Changes to a nanobody modelled against a bacterial DUF3108 domain-containing protein

Target sequence: MVEIDEPVGVVATFYQGRIRPLKFRWGDRVIPVKSVTYQWIRQDGFKRLYFFSVTDGKTLYNLSYDGDTLTWRLEAVETERG

Starting nanobody sequence: QVQLVESGGGLVQAGGSLRLSCAASGSIISDYSAGWYRQAPGKQRELVAAILTAGGTMYADSVKGRFTISRDNAKNTVYLQMNSLKPGDTAVYYCNLQRITDDDFLDYWGQGTQVTVSS

The site comprises target strand residues, including Arg18, Arg20, Val36 to Trp40 and Leu60, and neighbouring loops. The nanobody, or binder, meets it with its three CDR loops and part of its framework. Both chains are numbered sequentially, with no antibody numbering scheme. All structures, and every gain, loss or tie reported here, are computed rather than measured. Each trial is compared with the template, the best design up to that point.

Trial 1 changes binder glutamine 98 to valine in CDR3. The glutamine rests against target Tyr38 and hydrogen bonds to the backbone of target Gln39. Predicted affinity falls sharply. The variant cannot be placed on the target with confidence, probably because a short, nonpolar valine has neither the reach nor the amide for that bond.

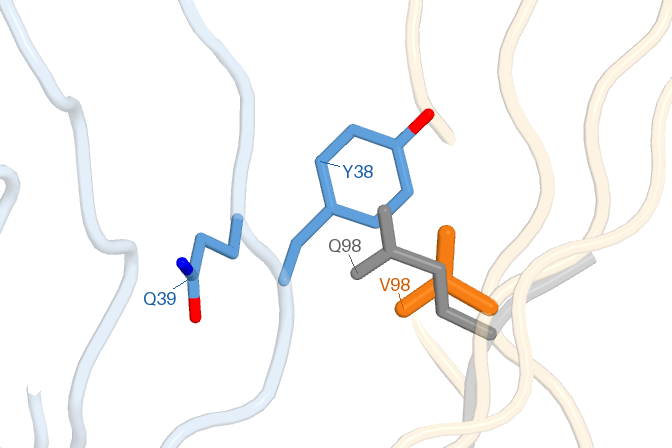
Glutamine 98 to valine beside target Tyr38 and Gln39, with the old side chain gray, the new one orange and target residues blue. Throughout, dashed lines are the polar contacts of just the one model drawn; the discussion ignores those that don't recur across predictions.

Trial 2 changes alanine 50 to serine in CDR2, where the alanine lies against target Tyr38. Predicted affinity falls. The binder adopts another pose, in which Ser50 only grazes target Arg18. A hydroxyl may be poorly accommodated where a methyl group met the aromatic ring.

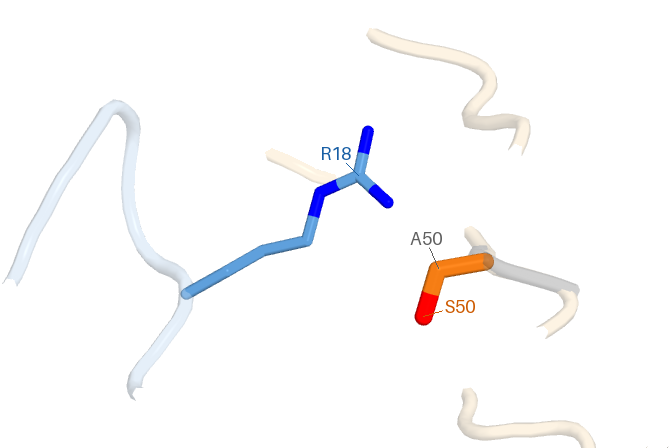
Alanine 50 to serine near target Arg18, with the old binder superposed on the new pose.

Trial 3 combines glycine 35 to alanine in CDR1 with aspartate 102 to lysine in CDR3. The glycine hardly reaches target Tyr38, while the aspartate meets target Arg20 through packing, a salt bridge and a backbone hydrogen bond. Predicted affinity rises, and both changes enter the template. Ala35 now packs against Tyr38 as binder Leu47 and Ala50 lose that contact, and Lys102 keeps only the backbone bond. The added methyl may outweigh the lost salt bridge, but the two effects cannot be separated.

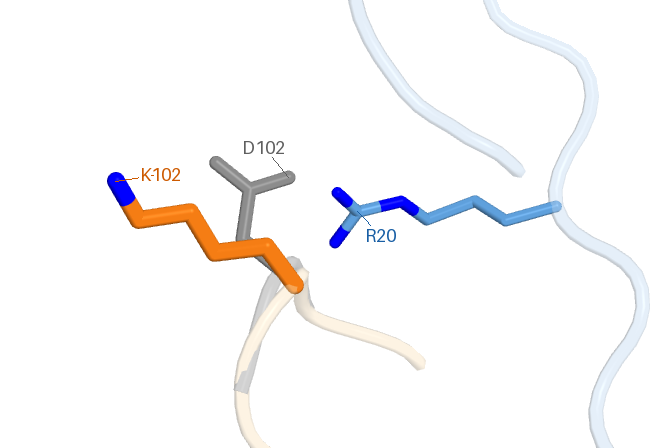
Aspartate 102 to lysine beside target Arg20.

Trial 4 changes serine 33 to tyrosine in CDR1 and alanine 54 to asparagine in CDR2. The serine hydrogen bonds to the backbone of target Thr37 and lies against target Tyr38; the alanine brushes target Thr37 and Leu60. The result is a large fall in predicted affinity. No reliable pose emerges. A bulky ring may not fit where serine approaches the strand so closely, although Asn54 could also contribute.

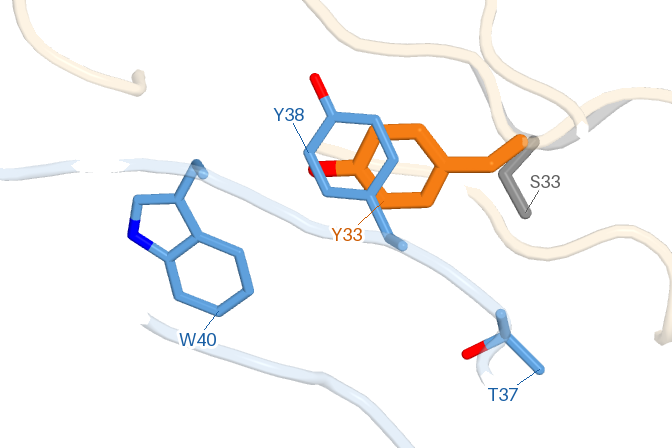
Serine 33 to tyrosine near target Thr37, Tyr38 and Trp40, with the variant superposed on the earlier pose.

Trial 5 changes threonine 53 to alanine and glycine 55 to alanine, both in CDR2. The threonine skims target Thr37, and the glycine has no stable partner. Predicted affinity is essentially unchanged, and the template stays. Neither alanine makes a lasting contact, which suggests that these side chains matter little here. A like-charge approach between binder Asp61 and target Glu3 disappears without evident benefit.

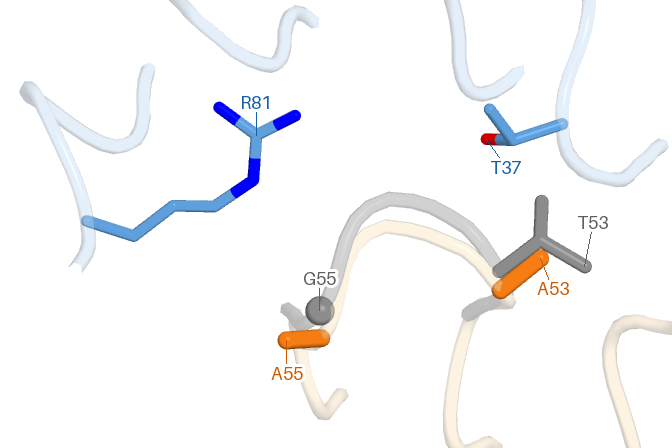
Glycine 55 to alanine and threonine 53 to alanine, with target Thr37 and Arg81.

Trial 6, also in CDR2, changes leucine 52 to tyrosine and glycine 56 to leucine. Leu52 sits against target Thr37, Tyr38 and Leu60, and Gly56 only just reaches target Leu60 and Glu78. Together the changes lower predicted affinity. Tyr52 gives up Thr37 but gains packing and a hydrogen bond with target Ser53, while Leu56 packs against Leu60 and Glu78. The added contacts do not explain the fall; the rigid tyrosine may simply fit less well than leucine.

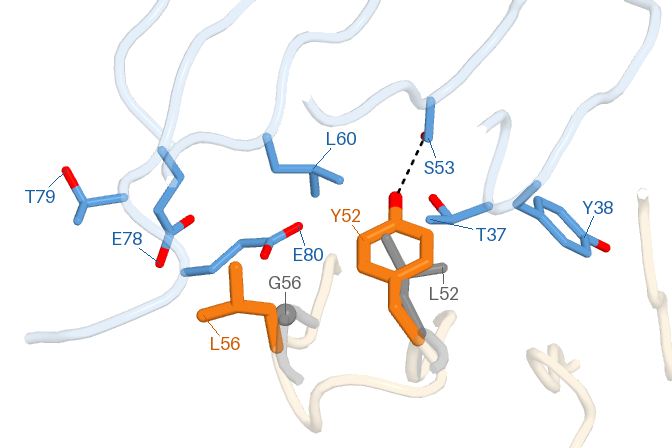
Leucine 52 to tyrosine and glycine 56 to leucine among target Thr37, Tyr38, Ser53, Leu60 and Glu78 to Glu80.

Trial 7 returns alanine 35 to glycine and changes isoleucine 100 to valine in CDR3. Both old residues contact target Tyr38, and the isoleucine also covers target Val36 and Gln39. Predicted affinity falls steeply. Gly35 scarcely meets Tyr38, and Val100 retains only Val36. Binder Leu47 and Ala50 regain Tyr38, and binder Asp104 adds a backbone hydrogen bond to target Arg18, but these apparently cannot make up for trimming two nonpolar side chains.

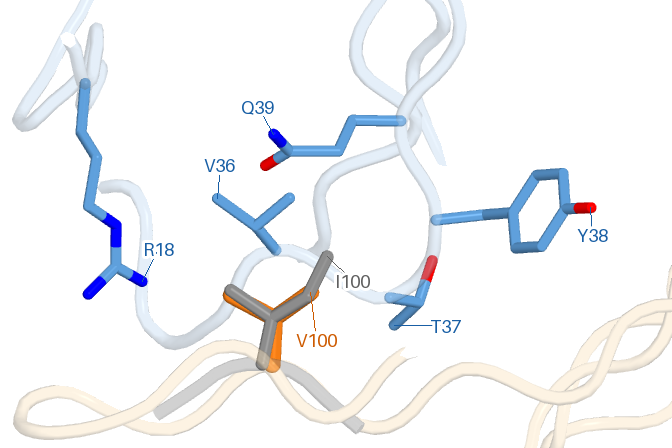
Isoleucine 100 to valine, with target Arg18 and Val36 to Gln39.

Trial 8 changes aspartate 104 to histidine and aspartate 107 to glutamate in CDR3. Asp104 makes glancing contact with target Arg18, and Asp107 has no steady partner. Predicted affinity rises, and both changes are carried forward. The new residues touch the target no more than the old ones, so the contacts leave the gain unexplained. Binder Asp61 no longer lies close to target Glu3, but the same relief brings no gain in trial 5.

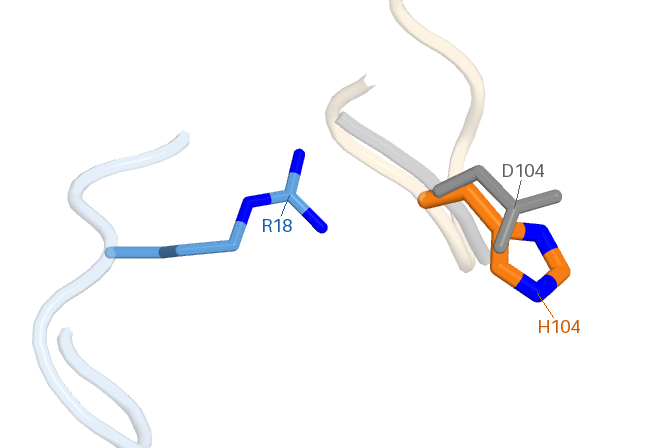
Aspartate 104 to histidine near target Arg18.

Trial 9 changes glycine 56 to phenylalanine, at a position only lightly touching target Leu60 and Glu78. There is a rise in predicted affinity, and Phe56 joins the template. Its ring lies against target Leu60 and the stretch from Glu78 to Arg81. Binder Leu52 packs against target Thr37 and binder Met58 against target Met1, while binder Ala54 leaves Leu60. The ring probably covers surface that glycine leaves open, which points to Tyr52 as the likelier liability in trial 6, though leucine 56 is never tested alone.

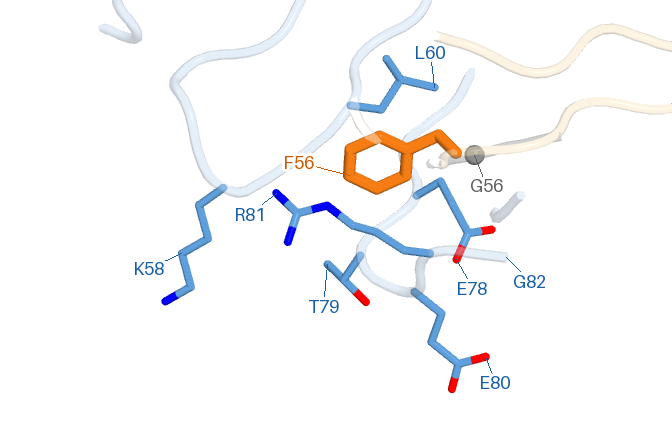
Glycine 56 to phenylalanine, with target Lys58, Leu60 and Glu78 to Gly82.

Trial 10 changes alanine 35 to isoleucine and lysine 102 to tryptophan. Ala35 contacts target Tyr38; in this template Lys102 lies along target Arg20 and bonds to target Arg18 through its backbone. Predicted affinity falls substantially. The pose shifts, placing Ile35 against target Trp40 and Trp102 against target Ile19 and Arg20, without the backbone bond. Either larger side chain could be displacing the binder.

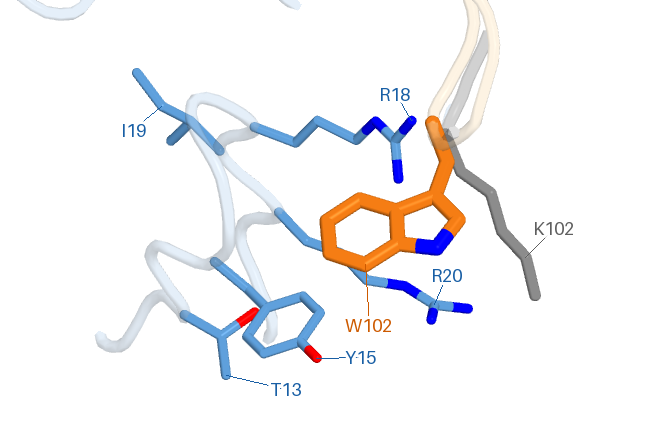
Lysine 102 to tryptophan near target Thr13, Tyr15 and Arg18 to Arg20, with the old binder superposed on the new pose.

Trial 11 changes asparagine 96 to threonine in CDR3, where the asparagine hydrogen bonds to target Tyr38. Predicted affinity falls. Thr96 makes only marginal contact with the tyrosine. Although threonine is also polar, it seems too short to preserve the bond.

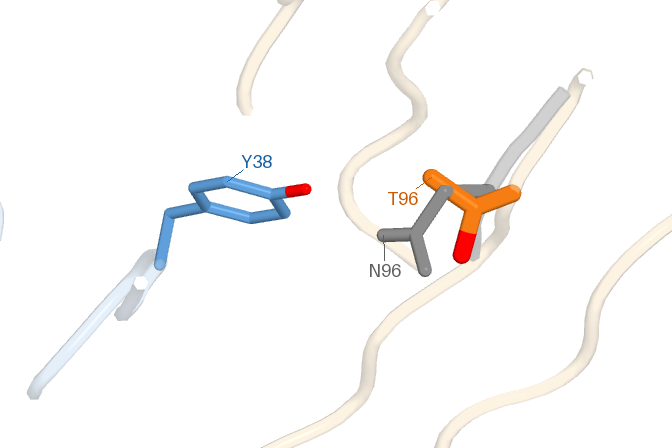
Asparagine 96 to threonine beside target Tyr38.

Trial 12 pairs methionine 58 to phenylalanine in CDR2 with isoleucine 100 to glycine. The methionine spans target Met1, Trp40 and Leu60, and the isoleucine spans target Val36, Tyr38 and Gln39. A large fall in predicted affinity follows. Phe58 keeps only Trp40, and Gly100 just brushes target Ser35 and Val36. Binder Ser33 gains packing with Tyr38, but binder Gln44, Leu52 and Phe56 lose contacts with target Gln43, Thr37 and Thr79, respectively. Reduced nonpolar packing at both changed positions is a plausible cause.

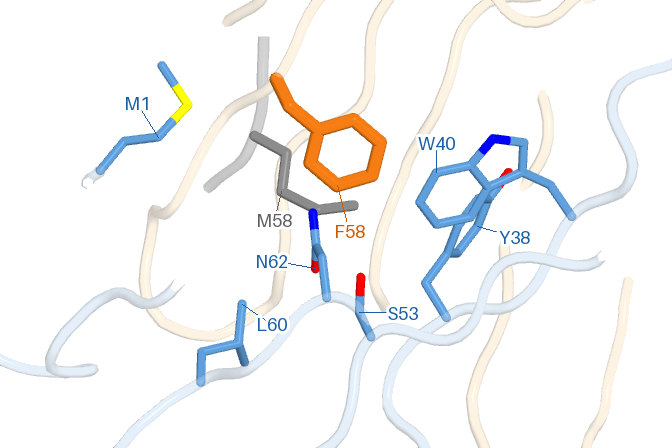
Methionine 58 to phenylalanine among target Met1, Tyr38, Trp40, Ser53, Leu60 and Asn62.

Trial 13 changes methionine 58 to arginine and asparagine 96 to histidine. The old residues supply, respectively, packing with target Met1, Trp40 and Leu60 and a hydrogen bond to target Tyr38. Predicted affinity falls markedly. His96 keeps the bond and adds packing, whereas Arg58 retains only Trp40. Binder Ser33, Gln44 and Leu52 shift their contacts as in trial 12. Flexible, uncharged methionine may suit this nonpolar patch better than either replacement, though crowding by histidine is not excluded.

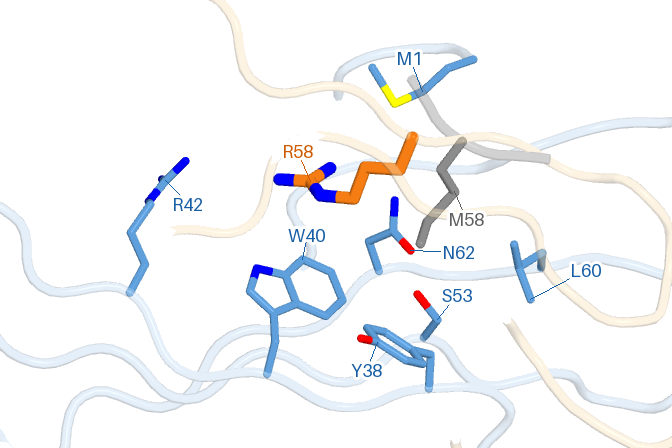
Methionine 58 to arginine among target Met1, Tyr38, Trp40, Arg42, Ser53, Leu60 and Asn62.

Trial 14 changes isoleucine 100 to methionine and phenylalanine 105 to glycine in CDR3. Ile100 rests on target Val36, Tyr38 and Gln39, and Phe105 on target Arg18 and Gln39. The pair greatly lowers predicted affinity. The model finds no dependable pose. Losing both the ring and the branched shape of isoleucine may leave the loop without a firm seat.

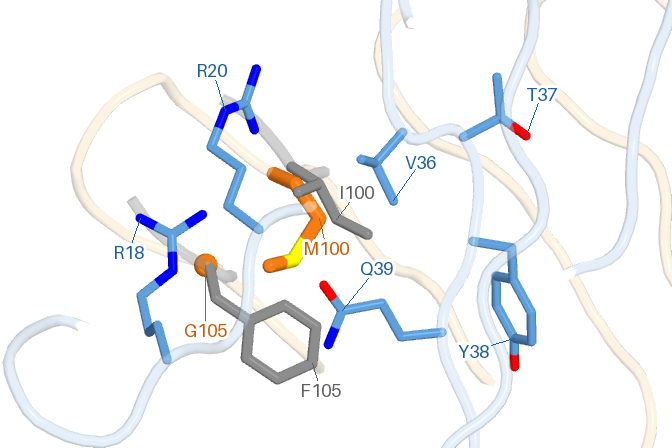
Isoleucine 100 to methionine and phenylalanine 105 to glycine near target Arg18, Arg20 and Val36 to Gln39, with the variant superposed on the earlier pose.

Trial 15 changes alanine 35 to tyrosine and threonine 101 to phenylalanine in CDR3. The alanine abuts target Tyr38, and the threonine backbone hydrogen bonds to target Arg18 and Arg20. Predicted affinity falls far below that of the template. The binder's placement becomes uncertain. Tyrosine probably overfills the space beside Tyr38, and phenylalanine might disturb the loop's backbone bonds.

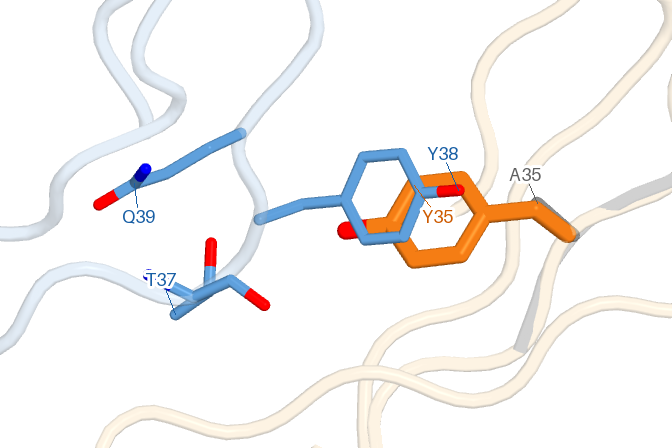
Alanine 35 to tyrosine near target Thr37 to Gln39, with the variant superposed on the earlier pose.

Trial 16 changes serine 33 to isoleucine and alanine 35 to proline. Ser33 bonds to the backbone of target Thr37, and Ala35 contacts target Tyr38. Predicted affinity falls heavily. No well-defined complex is obtained. Isoleucine lacks the bonding hydroxyl, and proline may distort the binder's own strand.

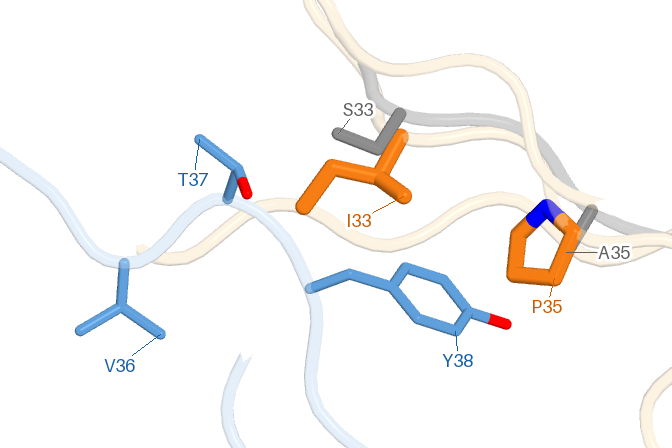
Serine 33 to isoleucine and alanine 35 to proline near target Val36 to Tyr38, with the variant superposed on the earlier pose.

The best design is the template from trial 9, carrying Ala35, Phe56, Lys102, His104 and Glu107. Its predicted affinity is far above that of the start, and its interface is modelled with moderate confidence.

Final nanobody sequence: QVQLVESGGGLVQAGGSLRLSCAASGSIISDYSAAWYRQAPGKQRELVAAILTAGFTMYADSVKGRFTISRDNAKNTVYLQMNSLKPGDTAVYYCNLQRITKDHFLEYWGQGTQVTVSS

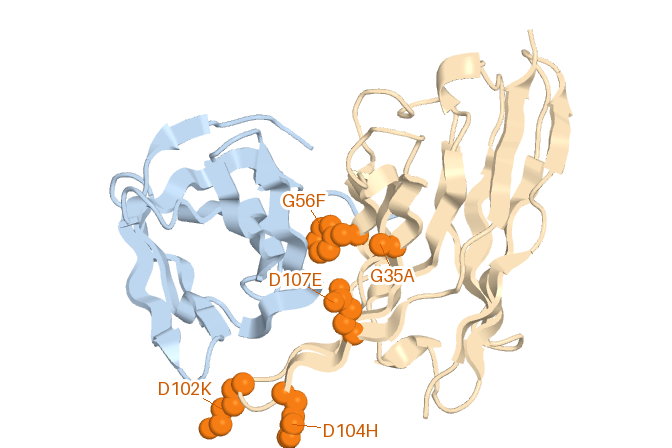
The final complex, with the target pale blue, the binder pale orange and side chains that differ from the start as orange spheres.

The predictions favor a binder that closely surrounds target Tyr38, with hydrogen bonds from binder Tyr37 and Asn96 and nonpolar packing from Ala35, Leu52 and Ile100. Binder Ser33 and Gln98 offer polar groups of suitable length to the target backbone at Thr37 and Gln39. On one flank, they favor an aromatic ring at binder position 56, against target Leu60 and Glu78 to Arg81, and flexible Met58 over target Trp40. On the other, binder Phe105 and the backbone at 101 and 102 engage target Arg18 and Arg20, with no apparent need for a salt bridge.

The clearest changes to avoid, each tested alone, are valine at binder position 98, threonine at 96 and serine at 50. Paired changes argue more tentatively against bulk at 33 and 35, proline at 35, tyrosine at 52, replacing Met58, and shrinking Ile100 or Phe105.